The target is a GIY-YIG domain-containing protein.

Target sequence: MKGSYVLIIEMDREMEIEVGRLGPIIFKKGYYLYVGSAMNGLEARISRHLSKDKKMRWHVDYILGIGKIVDIYIKPHERVECLIAEKLSRIFDSIPKFGSSDCKCRSHLFYSRNLKQAKDTLSSLGLMRGMFLNR

Starting binder sequence: PEEFDADEILDYVKQYKRRAENAKNPEERREFLQFLIFQIKQALKYLARQPGSDPRERRRLQRIKRRLRRELRRLERELAREERRQQ

Structure prediction before any mutation:
């Protein structure tokens, strides 16, 4: 099934890492909301994000190397990743230019200190939780 | 890890069933059926990893698994009918 998605990624401590051509970025303890689109299939795309055996291709691959996906929200059938990112940018601080090369948005990665607020916000935007397992 | 309460899983199945019922066309309905089947398979994998803390919880988990397996068989038959209609 195609659609848009948001990964909630937990950072259990502050870390500085090199994110490809973006250079060094400090990731704070808390929760990061990564917005993506999978118009070729949500199942395969999200399975890749959950996999540890992958080549670094996208900015999100770097934070996934040090953080953990704790929840996944989806919007079935709709290519609305930029609309979701725009709405999240009004509520949460963002990491500039992160994951936005295919979009007019300034960023597809957002920061929240509060897991409940992050989940409630995604639900209010009409996204649904989806079950996707690590192996 | 993605933690799910077992009762929450049944609610997700209901939500995705409603989306399939409200699909705009047969192709969208087929895609929702495929995704719902995928979600139930993921739920069964998750529940198989849960040891159950006591006999009461183990029985509850077994009932939920049986319900999900019945629903999976029904949906797989429905998807097969839907695919034949498109051939």
């Amino acid at each position: 099934m195609k659609g848009s998605y948001v990964l909630i990624i937990e950072m259990d401590r502050e870390m500085e890492i090199e994110v490809g051509r973006l250079g060094p970025i400090i990731f704070k303890k808390g929760y990061y909301l990564y917005v993506g689109s999978a118009m070729n299939g949500l199942e395969a795309r999200i399975s890749r994000h959950l996999s540890k055996d992958k080549k670094m291709r996208w900015h999100v691959d770097y934070i996934l190397g040090i953080g953990k996906i704790v929840d996944i929200y989806i919007k079935p059938h709709e290519r609305v990743e930029c609309l979701i990112a725009e709405k999240l940018s009004r509520i949460f601080d963002s990491i500039p230019k992160f994951g936005s090369s295919d979009c007019k948005c300034r960023s597809h990665l957002f920061y929240s200190r509060n897991l409940k607020q992050a989940k409630d916000t995604l639900s209010s935007l009409g996204l649904m939780r989806g079950m996707f397992l690590n192996r | 890890p993605e933690e799910f309460d077992a009762d929450e899983i049944l609610d997700y199945v209901k939500q995705y069933k409603r989306r399939a019922e409200n699909a705009k066309n047969p192709e969208e309905r087929r895609e929702f059926l495929q995704f719902l089947i995928f979600q139930i398979k993921q739920a069964l994998k998750y529940l198989a990893r849960q040891p159950g803390s006591d006999p009461r919880e183990r029985r509850r988990l077994q009932r939920i698994k049986r319900r999900l397996r019945r629903e999976l068989r029904r949906l797989e038959r429905e998807l097969a009918r839907e695919e034949r209609r498109q051939q």

Every structure and outcome described here is a computer prediction, and none was measured in a laboratory.

The first step, Y46I, was predicted to be neutral. In the second helix of the binder, Y46 had rested against the target's L133, and isoleucine kept that contact while also reaching M131. The binder's A43 and R49 picked up contacts with the same pair. A branched hydrocarbon suits such greasy neighbors, and the tyrosine ring and hydroxyl appeared dispensable here, but the extra contacts brought no advantage. The starting design remained the parent, the design on which the next mutation was made and against which it was judged.

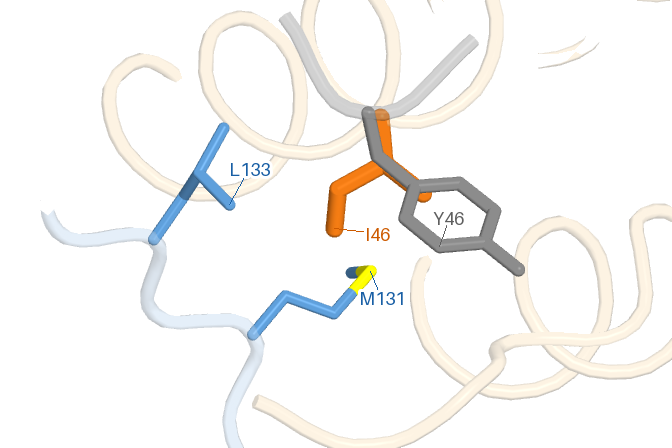
Y46I beside target M131 and L133, with the old side chain in gray, the new one in orange and the target's residues in blue. Throughout, dashed lines are the polar contacts of just the one model drawn; the discussion ignores those that don't recur across predictions.

With F4Y+F35R, predicted affinity was lower. The binder's F4, in the loop before its first helix, had lain against target R129 and M131, while F35 in the second helix had touched target M1, E43, I74 and F132. The variant could not be placed on the target reliably, so its contacts were unknown. An added hydroxyl at position 4 or a long, charged side chain amid mostly nonpolar neighbors at position 35 could have been responsible. Both mutations were dropped.

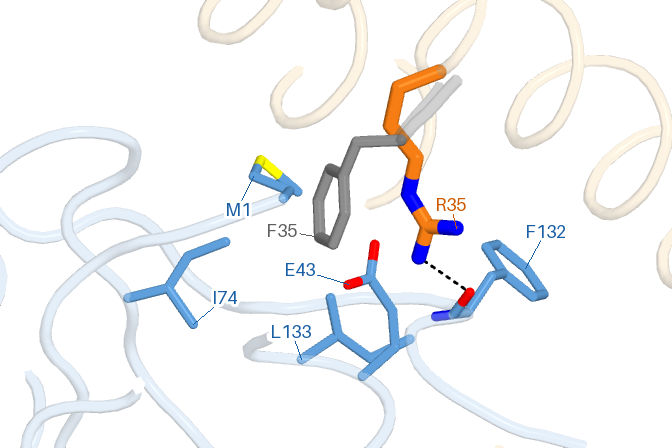
F35R with target M1, E43, I74, F132 and L133.

Q39R was predicted to be strongly deleterious. From the second helix, the binder's Q39 had nestled against target M131 and formed a hydrogen bond to its backbone. With arginine, no dependable binding arrangement emerged. A backbone partner offers little freedom in distance or angle, so a longer, charged side chain probably could not fit where the neutral amide had. Glutamine was retained.

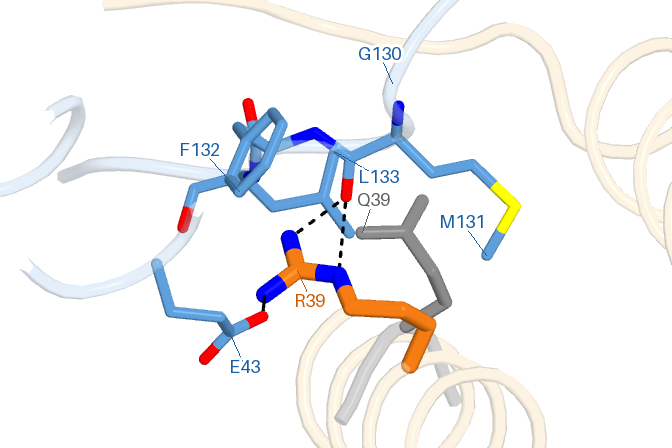
Q39R with target E43 and the stretch from G130 to L133.

E3D left the ranking essentially unchanged. This residue in the binder's N-terminal loop only grazed target R129, whether it was glutamate or aspartate, although the binder's P1 gained a contact with target I69. Shortening an acidic side chain that was hardly engaged seemed to matter little, and the parent stayed the same.

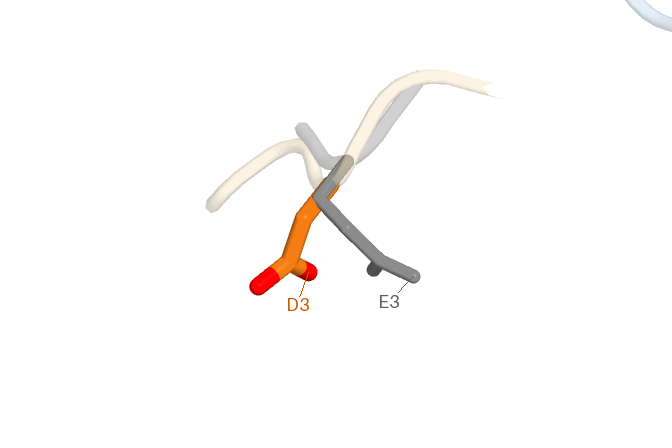
E3D, with no target residue near enough to be drawn.

The combination F4V+Q42L ranked lower than the parent. It reduced the binder's F4, which had touched target R129 and M131, to a small branched residue and removed the amide from Q42, a second-helix neighbor of M131. The resulting complex was too uncertain to interpret. Valine may have been too short to replace the ring, or leucine may have suited position 42 poorly. Neither was kept.

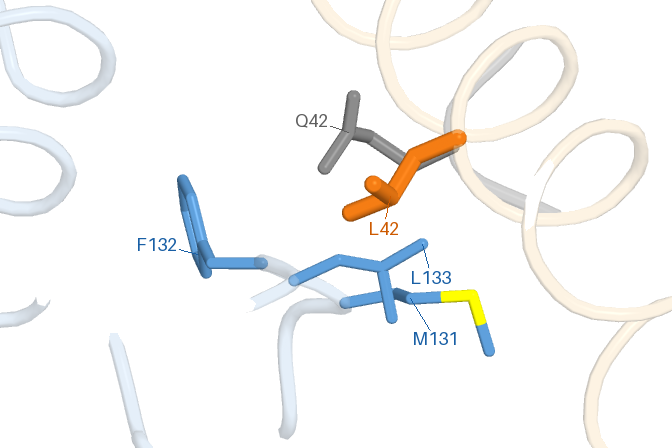
Q42L from F4V+Q42L, laid onto the parent's pose near target M131, F132 and L133.

F4I+Q42L was likewise predicted to diminish binding. Isoleucine offered slightly more bulk than valine for the binder's contact with target R129 and M131, yet again the binder found no well-defined position. The shared Q42L was a natural suspect, but both variants also lacked F4, so the cause remained open. This pair was discarded too.

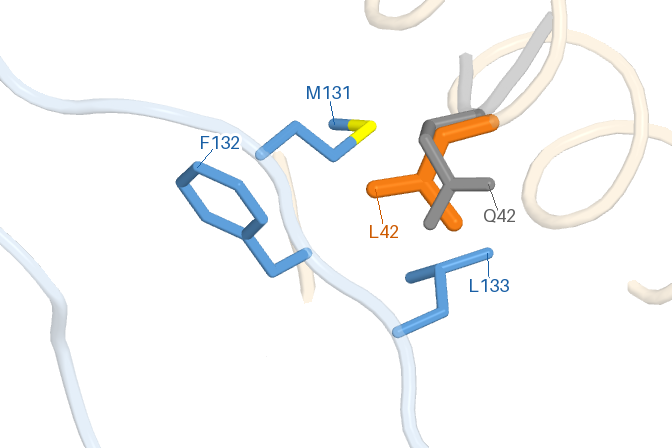
Q42L from F4I+Q42L, superimposed on the parent's pose beside target M131, F132 and L133.

Predicted affinity held steady with F32A. The binder's F32, in the second helix, had covered target M1, P76 and H77, whereas alanine merely brushed M1 and H77. Elsewhere in the binder, R19 came against target P76 and Q42 gained a hydrogen bond to the backbone of target L133, while Y12 lost its hydrogen bond to target R129. The large ring was apparently not essential, perhaps because other residues compensated. With no net gain, the mutation was not adopted.

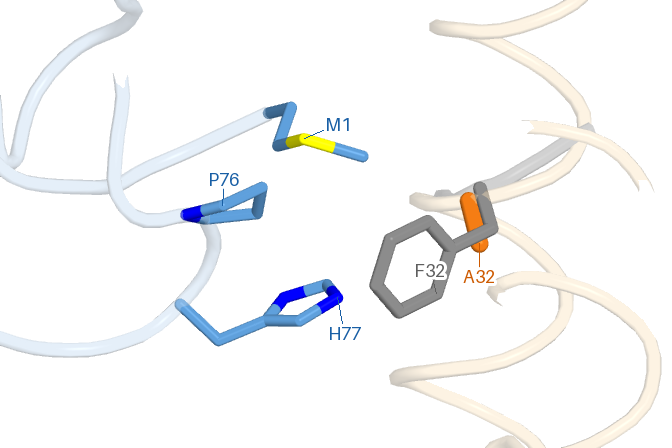
F32A facing target M1, P76 and H77.

The modelled interface deteriorated with F32R+R49K. Arginine replaced the binder's ring beside target M1, P76 and H77, and lysine replaced a second-helix residue that had only skimmed target N134 and R135. No trustworthy arrangement was obtained. Since alanine had been tolerated at position 32, loss of the ring alone was an unlikely explanation. The added charge may have been unwelcome, though R49K could not be excluded, and the parent was retained.

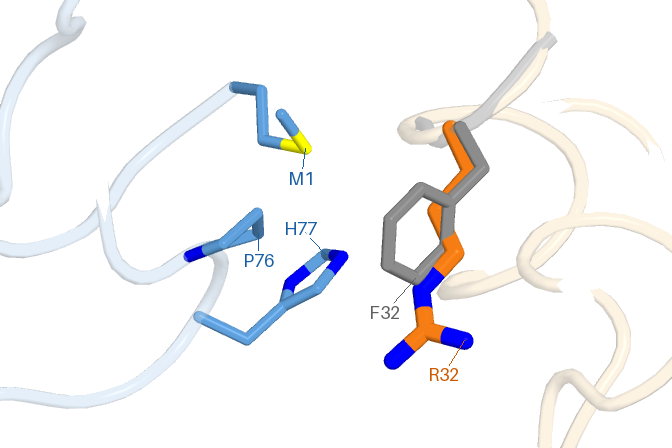
F32R laid onto the parent's pose next to target M1, P76 and H77.

Q42W was predicted to be deleterious. The binder's Q42 had sat against target M131, but the tryptophan variant had no clear placement. As a lone mutation, it pointed directly to position 42, where a rigid, bulky indole was perhaps harder to accommodate than a slender, flexible amide. It was not carried forward.

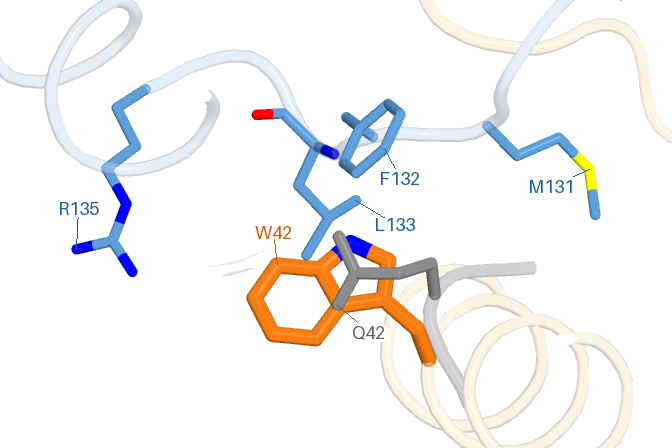
Q42W near target M131, F132, L133 and R135.

E2V was predicted to boost binding. Glutamate in the binder's N-terminal loop had made only glancing contacts around target I69, V70, I72, F132 and N134, whereas valine settled against V70 and D71. A small nonpolar group plausibly suited this strand better than a carboxylate, which is costly to remove from water and could be repelled by D71. Farther away, the binder's R19 gained a salt bridge with target E78 and its E28 a hydrogen bond to target H77, while its Y12 let go of R129 and its E31 lost packing with H77. The E2V design became the parent.

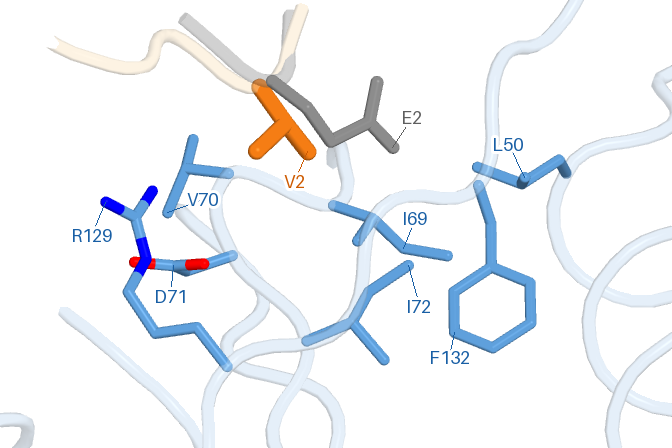
E2V beside target I69, V70, D71 and I72, with L50, R129 and F132 also drawn.

On this new background, D11R was predicted to be neutral. Position 11, in the binder's first helix, made no consistent contact with the target as either residue, which probably explained why reversing its charge mattered so little. The binder's E31 regained packing with target H77, and the recently acquired R19 salt bridge and E28 hydrogen bond disappeared. The parent did not change.

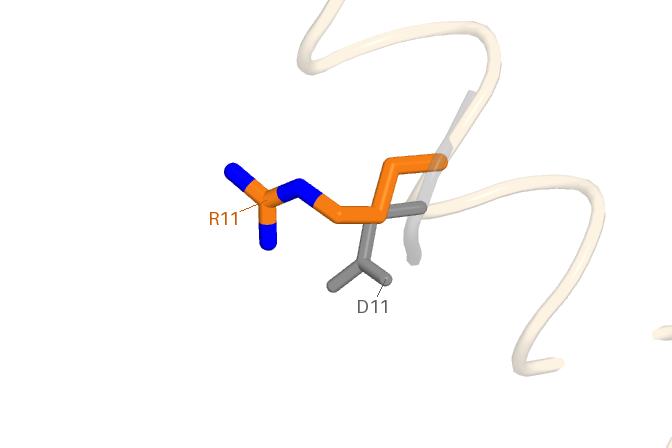
D11R, with no target residue within drawing range.

The modelled interface improved with D11R+Y16F+F32T. The binder's R11 still had no regular partner. In the first helix, F16 gave up the tyrosine's hydrogen bond to the backbone of target R129, kept I74 and M128, and added M1, a nonpolar setting well suited to a plain ring. T32 exchanged broad aromatic packing for a hydrogen bond to target H77. The binder's F4 also reached target G130 and L133, and its Y12 bonded to the R129 backbone, although the R19 salt bridge, the E28 hydrogen bond and Q42's contact with M131 were lost. Because D11R alone had been neutral, the benefit probably involved position 16, position 32 or both. All three mutations entered the parent.

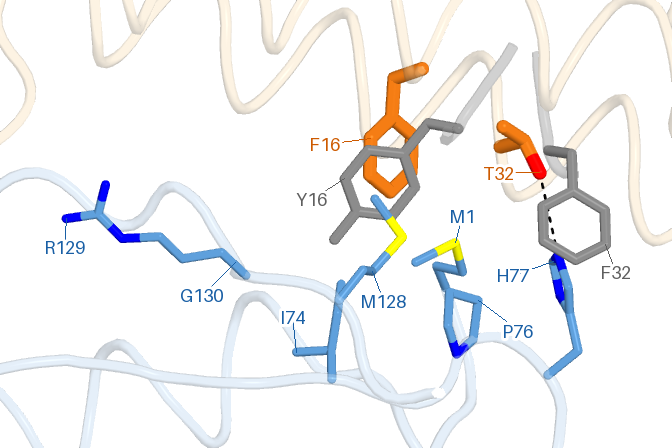
Y16F and F32T with target M1, I74, P76, H77 and M128 to G130.

E8M+R19K ranked lower. The binder's E8, in the first helix, had formed a salt bridge with target R129, which uncharged methionine could not do and which it scarcely reached. Along the same helix, K19 kept target P76 but lost the arginine's contact with M128. The N-terminal loop loosened as well, with E3 losing its backbone hydrogen bond to R129 and F4 its contacts with R129 and G130. The salt bridge may have helped to organize this region, but the two mutations were not tested apart. Neither was adopted.

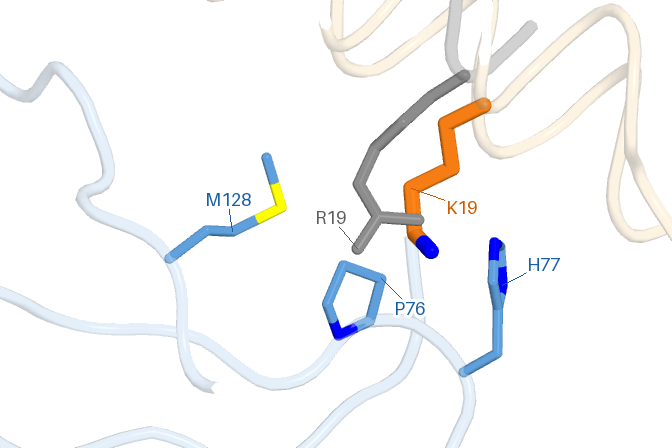
R19K near target P76, H77 and M128.

Predicted affinity was higher with Y12L+F35S. The binder's Y12 had stretched from the first helix across target M128 to M131, bonding to the backbone of R129 and M131, whereas leucine simply leaned on those last two residues. S35 kept target M1, relinquished I74 and F132, and formed a hydrogen bond with E43, whose carboxylate is a good partner for a hydroxyl. The binder's F4 lost target G130 and L133, and its E31 lost a hydrogen bond to the backbone of target K2. The contacts alone did not explain an improvement amid so many losses. Smaller side chains may have let the helices seat more comfortably, though neither mutation could be credited individually. This design became the parent.

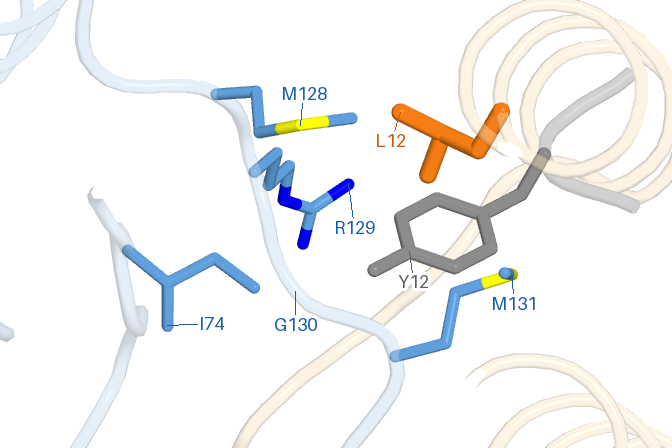
Y12L with target I74 and the stretch from M128 to M131.

Q42L+Y46F was predicted to diminish binding sharply. Both binder residues had touched target L133, with Q42 also bonded to its backbone. In the variant the binder took up a different pose, with L42 against the target's I46, S47 and L50 and F46 against L50. Leucine cannot make the glutamine's hydrogen bond, and the greasier helix face may have favored a competing nonpolar patch. The earlier tolerance of Y46I cast more suspicion on Q42L, without isolating it. The pair was rejected.

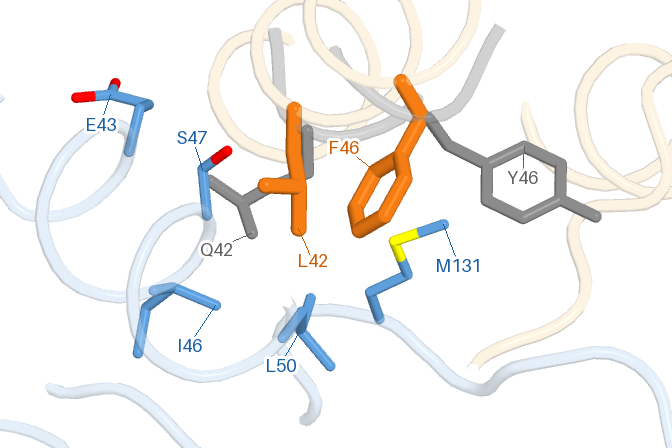
Q42L+Y46F with target E43, I46, S47, L50 and M131, the old binder laid onto the new pose.

E8D+L12F+K45Q ranked far below the parent. The binder's D8 preserved the salt bridge with target R129 but lost the accompanying packing, F12 touched M131 without R129, and Q45 in the second helix no longer reached L133 as lysine had. The binder's E3 lost its hydrogen bond to R129, its F38 moved from target E43 and F132 to R135, and its F4 and I9 met F132. These shifts suggested a disturbed fit along the target's C-terminal loop, for which a surviving salt bridge was not enough. None of the mutations was kept.

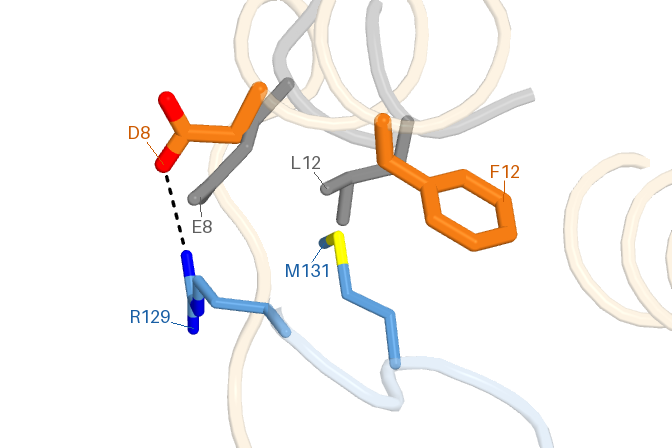
E8D and L12F beside target R129 and M131.

Predicted affinity was also much lower with F38K+Q39H+Q42H, all in the binder's second helix. F38 had lain against target E43 and F132, but lysine engaged neither consistently, despite its potential attraction to glutamate. H39 preserved the hydrogen bond to the M131 backbone and the packing with M131 and F132. H42 lost the bond to the L133 backbone and made only faint contact there. The visible damage therefore lay at positions 38 and 42, although histidine at 39 was not shown to be harmless. The parent stood.

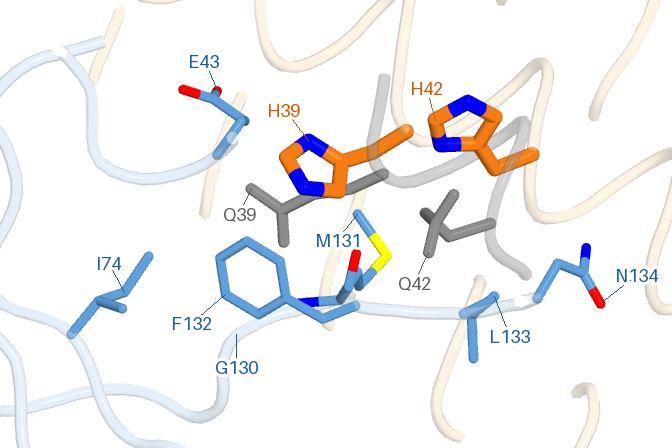
Q39H and Q42H with target E43, I74 and the stretch from G130 to N134.

The best design overall carried E2V+D11R+Y12L+Y16F+F32T+F35S. It ranked far higher than the starting binder, and its interface was predicted with confidence.

Final binder sequence: PVEFDADEILRLVKQFKRRAENAKNPEERRETLQSLIFQIKQALKYLARQPGSDPRERRRLQRIKRRLRRELRRLERELAREERRQQ

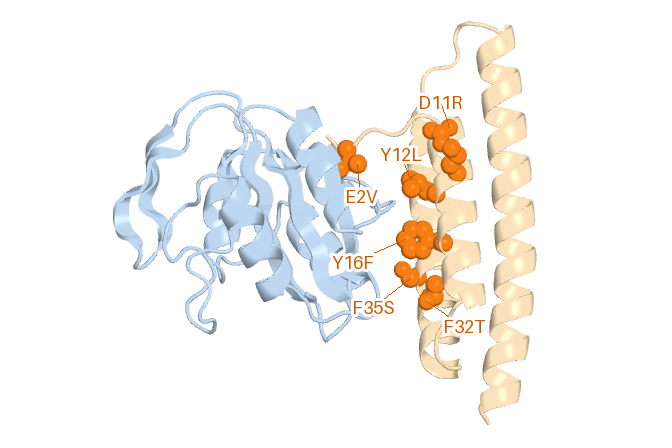
The final complex, with the target in pale blue, the binder in pale orange and the side chains that differ from the start as orange spheres.

Taken together, the predictions favored a binder that gripped the target's C-terminal loop from M128 to N134 with both nonpolar packing and hydrogen bonds to its backbone. In the binder, glutamines at 39 and 42 supplied bonds to target M131 and L133, and F38 covered E43 and F132. The binder's F4, L12 and F16 gathered around target M131, with F16 extending to I74 and M128, and a full-length glutamate at 8 paired with R129. Toward the edges, the favored binder residues were a small nonpolar one at 2, against the strand bearing target V70, and small hydroxyl-bearing ones at 32 and 35, facing target H77 and E43. Binder positions 3 and 11 tolerated the changes tried, and position 46 accepted isoleucine.

The clearest things to avoid, on these predictions, were arginine at binder position 39 and tryptophan at 42. Other replacements of Q42, changes to F4, E8 or F38, and positive charge at 32 or 35 also warranted caution, although they appeared only in combinations. The predictions favored side chains matched in size and polarity to their surroundings, even when that meant giving up a large aromatic ring and some of its contacts.